An arginine set among the alanines of a helix is the most distinctive residue at this site on the target, an HNH endonuclease domain-containing protein from Acetobacteraceae. The sequence used may be just one domain. The structures and binding effects described here were all computed, and none is an experimental result.

Target sequence: MAAAMTWSDPARDVAFPRARALTLMTEGHIVHCVWSGKRLTADNLDVDHCLPWSAWPCSDLWNLMPTDRRVNQVSKRDRLPSAEALTAAEDSISTWWTAAYLQPGDPILPARFRAEAVASLPGITISGSPDSKTIYTALGLQRVRLRQNQGVPEWAWRS

Starting design, a 65-residue minibinder: MAKIRFSVEEIDGRKVIRIESLDASPEEIVRIFGASPRASEVAIEYLEENFPENKELIERLKRRR

Backbone model:
């Protein structure tokens, strides 16, 4: 039990949301880096943790964002997005969650997305069905907790 | 249209996801939940309770964690 709960393969953990991003592109939708706003393609797409896995190993869907590979791997790396970076990304993150997970027509995926948010994020009512704004607000609270409790280095996106 | 309901319980200070009801095949459950340790654990628990005859599918999920 403990080994199964503590070990993960971060590259494998992102496969599902990566597949979602590629499917959206194939369907003619534009997917943007949540940080830079750059249009993503199969060649520059990374999916990675908003709140870094090294600080808090959580691969729940709300924490996995489409990003430009260079922004993710060179600029942000395993740092915590600053309050400013997260605020600037709010609309892009909400658009991504809606397109990837909350679309009508999949009866299971929206429920999984919301249940994972209830389970891992602070300040969400356990019996609730949170909307995107509620989940985003809770993400911001978890960012604050990680910064305060662990001193995780912060990152600000600069265009 | 399939309906799904989750609950979240707090056990020993830890939040645990349970599937309360799901109108979906075991294969559909694996497709949606097989991506991460948390999702796989939720699916394994549900499949063992409700579809214990699907041993190969359950073992496949266990190998992925």
């Amino acid at each position: 039990m403990a080994a199964a709960m503590t070990w993960s393969d971060p590259a494998r953990d992102v496969a599902f949301p990566r597949a979602r991003a590629l499917t959206l592109m194939t369907e003619g939708h534009i997917v943007h880096c949540v940080w830079s706003g750059k249009r993503l393609t199969a060649d520059n797409l990374d999916v990675d943790h908003c709140l870094p896995w090294s600080a808090w190993p959580c691969s729940d869907l709300w924490n996995l964002m489409p990003t430009d590979r260079r922004v993710n791997q060179v600029s942000k790396r395993d740092r915590l997005p600053s309050a400013e970076a997260l605020t600037a990304a709010e609309d892009s993150i909400s658009t991504w969650w809606t397109a990837a997970y909350l679309q009508p027509g999949d009866p299971i995926l929206p429920a999984r997305f919301r249940a994972e948010a209830v389970a891992s994020l602070p300040g969400i009512t356990i019996s609730g069905s949170p909307d995107s704004k509620t989940i985003y607000t809770a993400l911001g609270l978890q960012r604050v907790r990680l910064r305060q409790n662990q001193g995780v280095p912060e990152w600000a996106w600069r265009s | 249209m399939a309906k799904i309901r989750f609950s979240v319980e707090e056990i020993d200070g830890r939040k645990v996801i349970r599937i309360e009801s799901l109108d979906a095949s075991p294969e559909e459950i694996v497709r949606i939940f097989g991506a991460s340790p948390r999702a796989s654990e939720v699916a394994i628990e549900y499949l063992e309770e409700n579809f214990p005859e699907n041993k190969e599918l359950i073992e496949r999920l266990k190998r992925r964690r």

That arginine is target R112. In the starting model, the binder's two strands lay against its helix, the binder's first helix covered target I108, and binder R38 formed a salt bridge with target D60. A script chose the mutations, always in the binder, and each variant was compared with the current lead.

## Round 1

R14K/K15I/R64M changed K15, which hydrogen-bonded to the backbone of target V118 and packed on A119, and two arginines without steady contacts. The predicted effect was negative, and the starting design remained the lead. No reliable pose emerged. Isoleucine cannot donate a side-chain hydrogen bond, which may have been the cost.

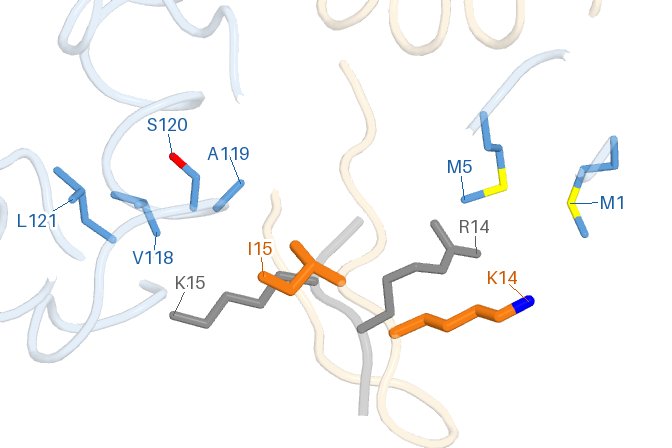
Binder K15I and R14K near target V118, A119 and S120, with old side chains gray, new ones orange and target residues blue. Dashes in these pictures mark polar contacts in a single prediction; only those that persist from model to model count as bonds in the text.

## Round 2

K15R/R31E/A35D altered the same lysine, along with R31, which grazed target F16 and D106, and A35, which packed on target F16. The set was predicted to be helpful and became the current lead.

R15 hydrogen-bonded to the backbone of target I124 as well as V118, and packed on A119 and I126. D35 added a salt bridge to target R112. E31 had no steady contact, and binder E28 left target I108. Arginine's broad hydrogen-bonding head and the new charge pair could each explain the gain.

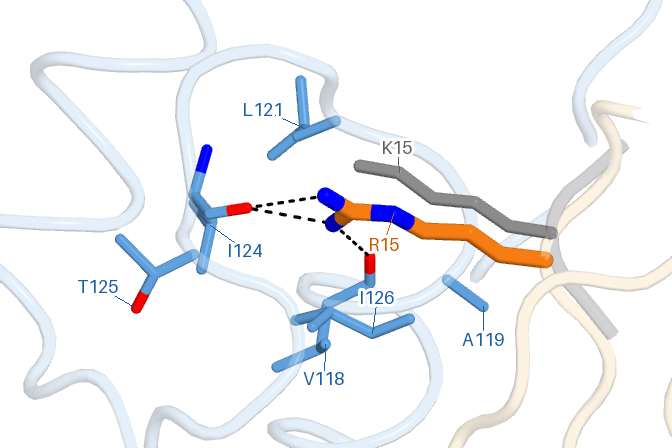
Binder K15R beside target V118, A119, I124 and I126.

## Round 3

K3R/F6Y/R15Q replaced K3, on target P107, F6, on target A111, R112 and A115, and the backbone-binding R15. The predicted effect was strongly negative, so the lead stood. The variant could not be placed with confidence. Glutamine is shorter than arginine and uncharged, and perhaps could not bridge the same backbone groups.

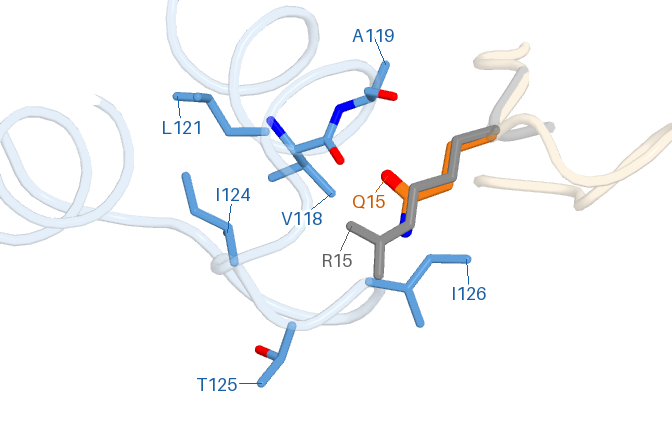
Binder R15Q with target V118, A119 and I124.

## Round 4

In R15N/E31L/S36H, R15 was the main contact affected: E31 had no steady partner, and S36 only brushed target D13 and R112. This combination was predicted to be very harmful and was dropped. Its pose was uncertain, but asparagine's short reach is a plausible cause.

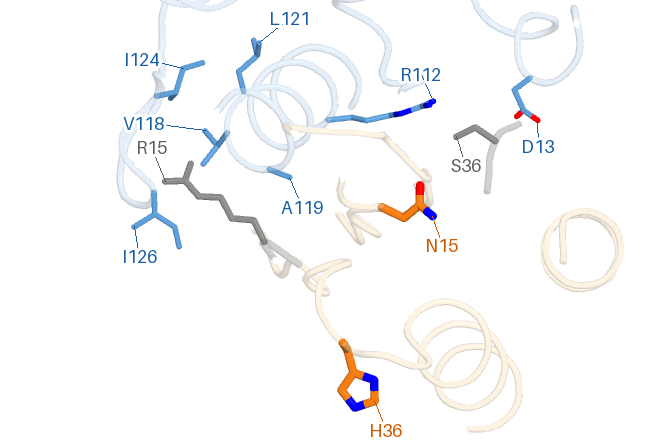
Binder R15N and S36H with target D13, R112, V118 and I124.

## Round 5

E9H/F33Y/R38H changed E9, just touching target I126, F33, packed on target R112, and R38, paired with target D60. A large negative effect was predicted, and the lead was kept. With no dependable model, a broken salt bridge and an awkwardly buried tyrosine hydroxyl both remained possible explanations.

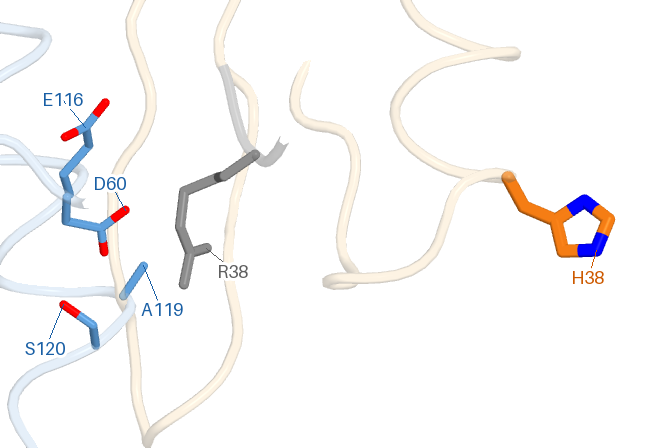
Binder R38H near target D60, E116 and S120.

## Round 6

R15K/L22R/R38Y exchanged the arginines that held the target's V118 and I124 backbone and its D60, plus L22, at the fringe of target I108. The mutations were predicted to be very harmful and were discarded. No convincing complex formed. Lysine had allowed a pose in the starting design, so suspicion also falls on the lost charge at 38 and the added one at 22.

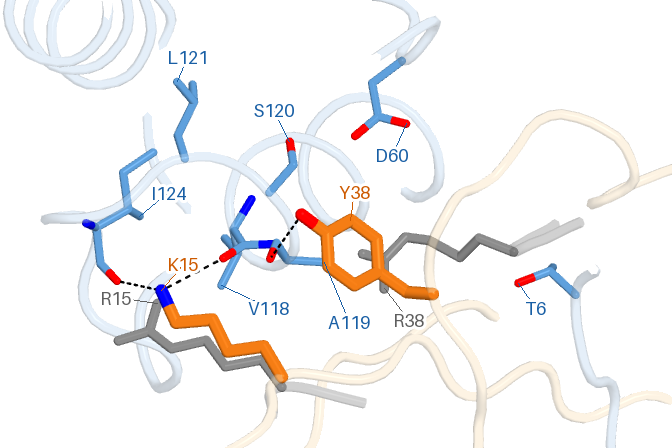
Binder R15K and R38Y with target D60, V118 and I124.

## Round 7

F6M/F33N/D35Y replaced three residues that all touched target R112, the phenylalanines by packing and D35 by a salt bridge. The predicted effect was sharply negative, leaving the lead unchanged and the variant's pose unresolved. Removing both rings and the countercharge probably stripped too much from around that arginine.

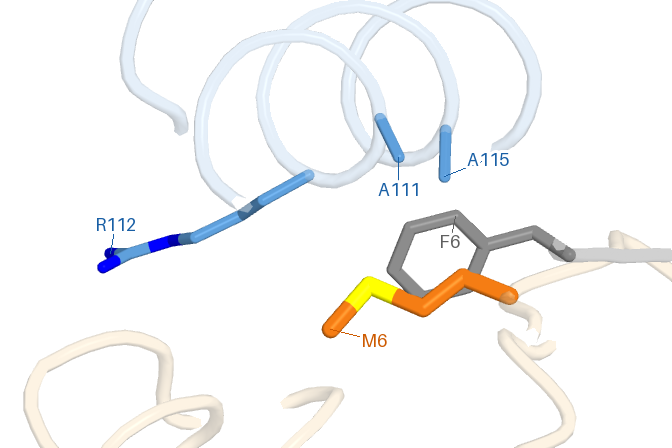
Binder F6M against target A111, R112 and A115.

## Round 8

F6Y/R15A added a hydroxyl to the ring on target A111, R112 and A115, and cut back the arginine bonded to the target backbone. The pair was predicted to be very harmful and was not kept. The model gave no trustworthy placement. Alanine could supply none of R15's side-chain hydrogen bonds, though the tyrosine's share was unknown.

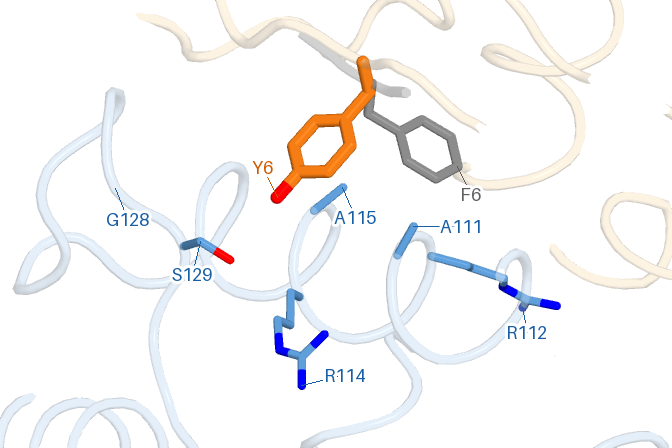
Binder F6Y near target A111, R112, A115 and G128.

## Round 9

F6Y/I17V paired the same ring change with a trimming of I17, which packed on target A115, E116 and A119. The predicted effect was positive, and this variant took over as the current lead.

The binder shifted. Y6 packed on target A111, R114, A115, V118, S129 and P130, and formed a backbone-to-backbone hydrogen bond with G128. V17 sat on target V118 and A119. The backbone of binder I4 bonded to target S129, and R15 gained a bond to the target A119 backbone, while binder K3, I4 and V8 left target P107, I108 and A119, respectively.

The smaller valine may have let the first strand settle against the target loop, although neither mutation was tested alone. Since tyrosine was tolerated here, the loss of R15 became the likelier culprit in rounds 3 and 8.

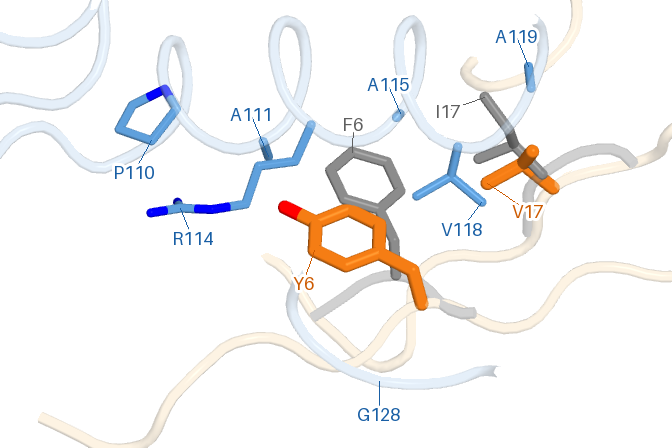
Binder F6Y and I17V with target A111, A115, V118, A119 and G128.

## Round 10

G34F/P37Y/R64F put aromatic rings in place of P37, which packed on target W7, and G34 and R64, which lacked steady contacts. The predicted effect was strongly negative, and the lead stayed. No pose was credible. Glycine and proline often shape the turn between helices, so replacing them may have distorted the binder.

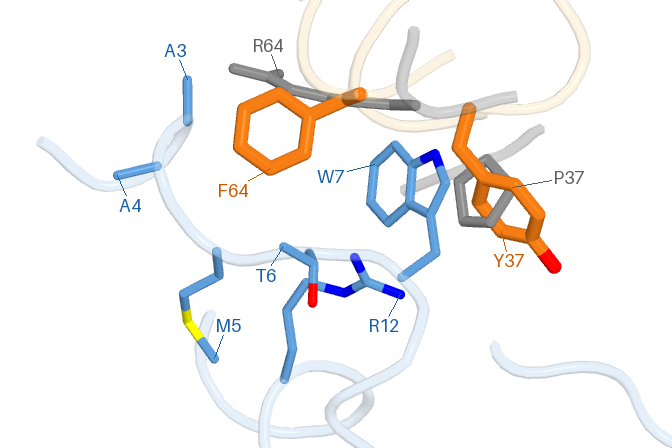
Binder P37Y and R64F near target M5, T6, W7 and R12.

## Round 11

A24G/I29L/R38K changed A24, resting on target I108, and I29, barely reaching it. R38 then packed on target D60, A119 and S120 and kept its salt bridge. Though conservative, the set was predicted to be very harmful and was rejected. Its placement was unreliable. Lysine may not reproduce arginine's flat packing surface, or the other mutations may have loosened the fold.

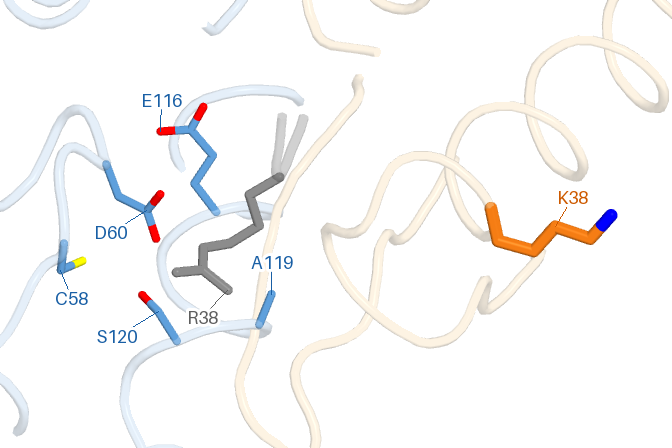
Binder R38K with target D60, A119 and S120.

## Round 12

F33L/R64Q/R65L replaced F33, now on target I108, A111 and R112, and two terminal arginines, of which only R65 grazed the target, at W7. The prediction was of a large negative effect, so nothing carried forward. The pose was undetermined, but leucine may have underfilled the ring's space.

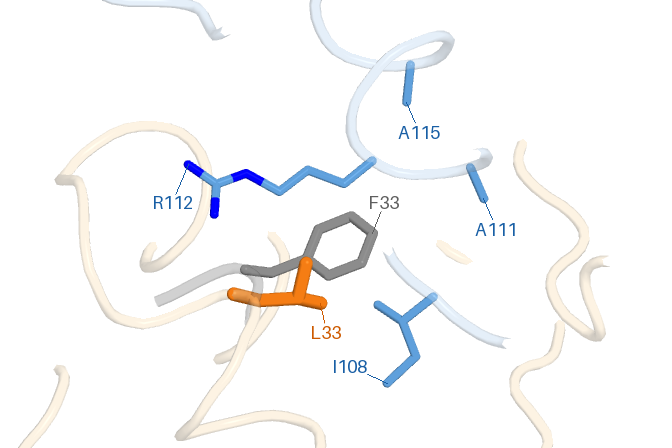
Binder F33L against target I108, A111, R112 and A115.

## Round 13

I4M/A39E/R65I altered I4, whose backbone bonded to target S129, A39, packed on target R112 and E116, and R65, just touching target W7. These were predicted to be very harmful, and the lead held. There was no firm model to inspect. A glutamate at 39 could have crowded and repelled target E116.

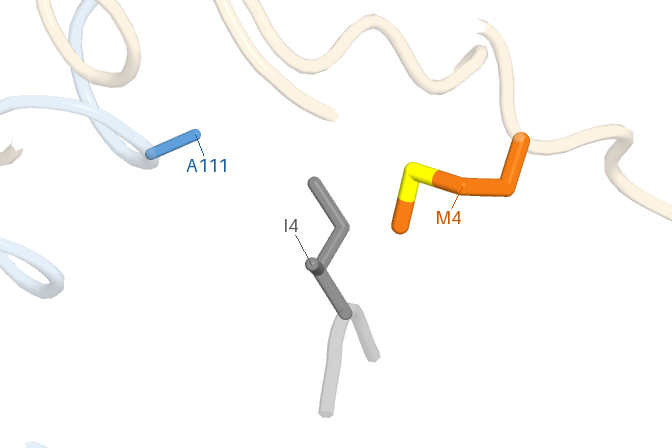
Binder I4M beside target A111.

## Round 14

R5D/S40A reversed the charge of R5, which brushed target S127 and G128, and changed S40, which had no steady contact. The predicted effect was negative, and the pair was dropped.

D5 lightly touched target G128 and S129, and A40 stayed clear. Binder K3 lost target S129, and binder P37 lost target W7. Aspartate is poorly suited to strands, which might account for the loosening.

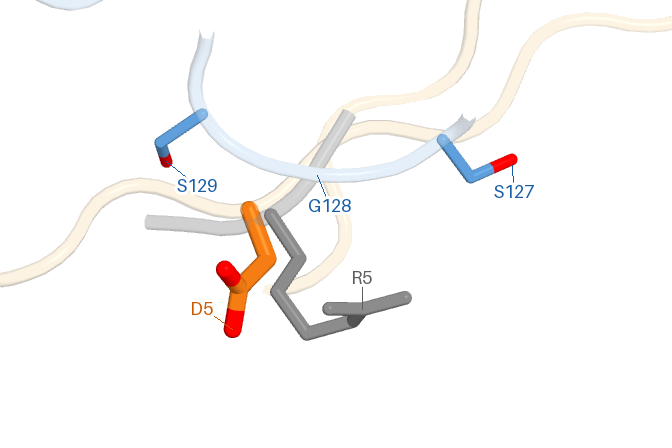
Binder R5D near target S127, G128 and S129.

## Round 15

R15N/A24D/I32M changed R15, now bonded to the backbone of target V118, A119 and I124, and A24 and I32, both on target I108. I32 also met target L109 and R112. The trio was predicted to be very harmful and did not displace the lead. It had no well-defined pose. Shortening R15 was again suspect, as was placing a charge beside the nonpolar I108.

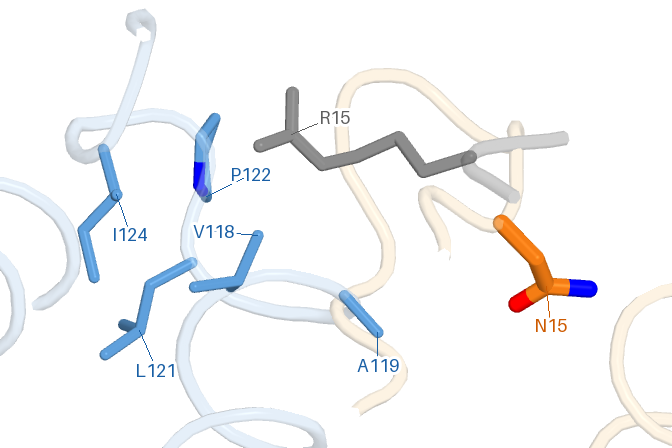
Binder R15N with target V118, A119, L121 and I124.

## Round 16

S7V/E31R replaced S7, which grazed target S127, and E31, which had no steady partner. The pair was predicted to be harmful and was set aside.

Neither new side chain held a steady contact, yet the binder moved. Binder K3 and I4 swapped target S129 for I108, K3 also reached P107, and binder Y6 left target R114. The contacts do not explain what drove the shift.

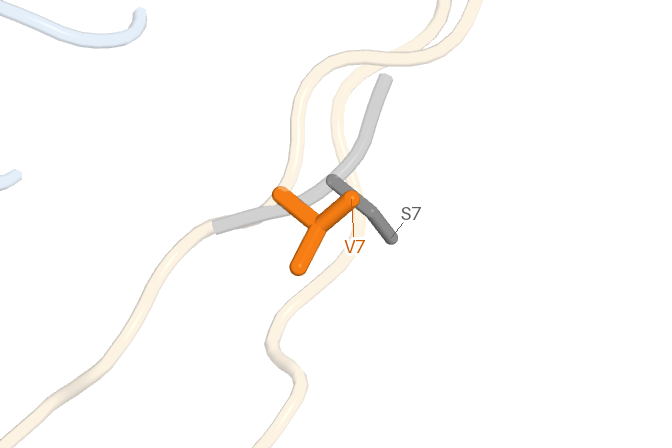
Binder S7V, with no target residue close enough to be drawn.

## Round 17

A24L/E28F/R64Q enlarged A24 and E28, both packed on target I108, and changed R64, which made no steady contact. The predicted effect was heavily negative, so the lead was retained. The variant found no clear seat, perhaps because two bulky side chains overfilled the space around I108.

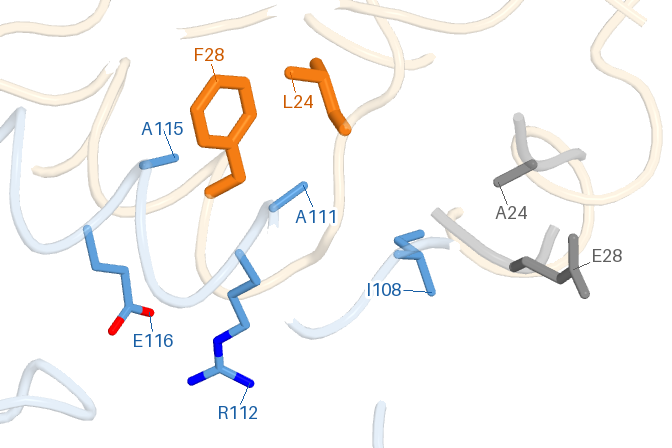
Binder E28F and A24L near target I108, A111 and R112.

## Round 18

S7V/E10I/A43G changed S7, lightly touching target S127, and E10 and A43, neither in steady contact. The predicted effect was strongly positive, and the variant became the current lead.

V7 still only grazed target S127, and I10 and G43 made no steady contacts, but the pose shifted. Binder V8 gained packing on target I126 and a hydrogen bond from its backbone to S127, and R15 packed on target P122. Binder K3 and I4 left target S129, and Y6 left R114.

Valine and isoleucine favor strands and may have firmed up the edge facing the target loop. S7V had also been part of the harmful pair in round 16, so it cannot take the credit alone.

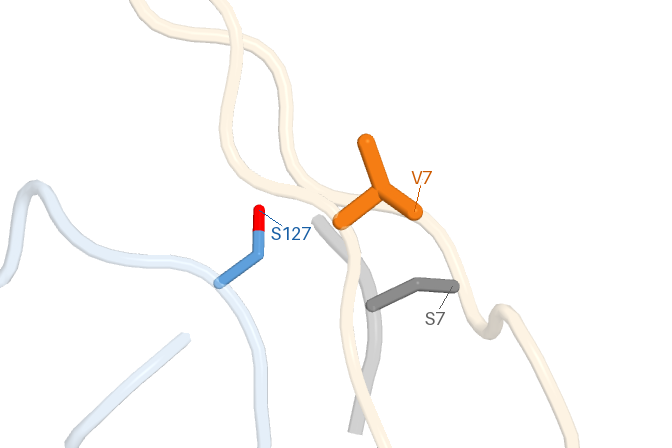
Binder S7V beside target S127.

## Round 19

R5Q/E31D/G34A replaced R5, now packed on target G128, E31, now on target I108, and G34, without a steady contact. The set was predicted to be harmless but offered no clear gain, so the lead stayed.

Q5 and D31 kept those contacts, Q5 added a hydrogen bond to the target S129 backbone, and A34 stayed clear. Binder R38 gained a bond to the backbone of target P57 and packing on C58. The extra contacts did not add up to better predicted binding.

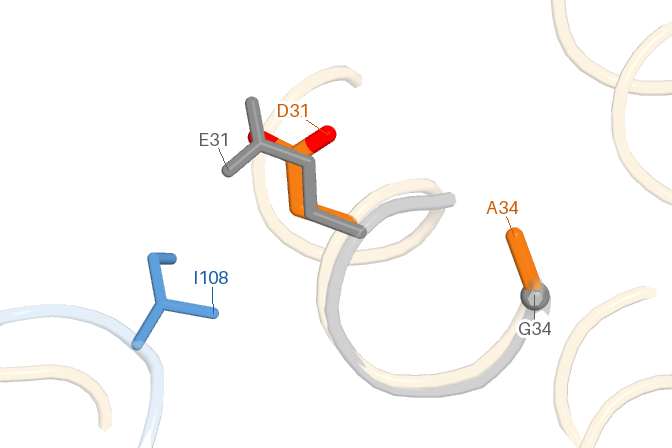
Binder E31D and G34A near target I108.

## The resulting design

The best design came from round 18 and carried F6Y/S7V/E10I/K15R/I17V/R31E/A35D/A43G. It was predicted to bind far better than the start, with a confidently modelled interface.

Final sequence: MAKIRYVVEIIDGRRVVRIESLDASPEEIVEIFGDSPRASEVGIEYLEENFPENKELIERLKRRR

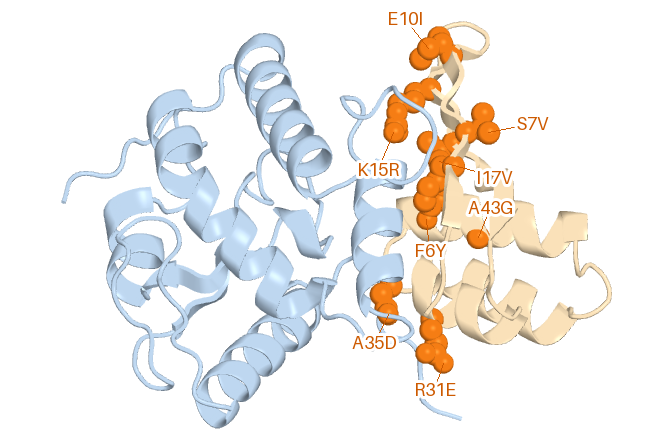
The whole final complex, with the target pale blue, the binder pale orange and side chains that differ from the start as orange spheres.

## What the target wants

The predictions favor a binder strand running along target T125 to G128, held through the backbones of binder Y6 and V8, with strand-forming residues nearby. They favor an aromatic ring at binder position 6 and a compact nonpolar residue at 17, both packing on target V118. Arginine is preferred at 15, where it bonded to the backbone of target V118, L121 and I124. Every variant that replaced it fared much worse, though always with other mutations present.

On the helical side, the models favor binder I32 on target I108 and A111, F33 on target A115, and an acid at 35 opposite target R112. Binder P37 rested on target W7, and the small A39 on target E116. Arginine was also preferred at 38, although it ended up packing on target W56, A119 and S120, with binder S36 hydrogen-bonding to D60.

The predictions, all drawn from combined mutations, argue against shortening R15, replacing F33 or R38, crowding target I108, putting an acid at binder 5 or 39, and adding large rings around the turn between the binder's first two helices.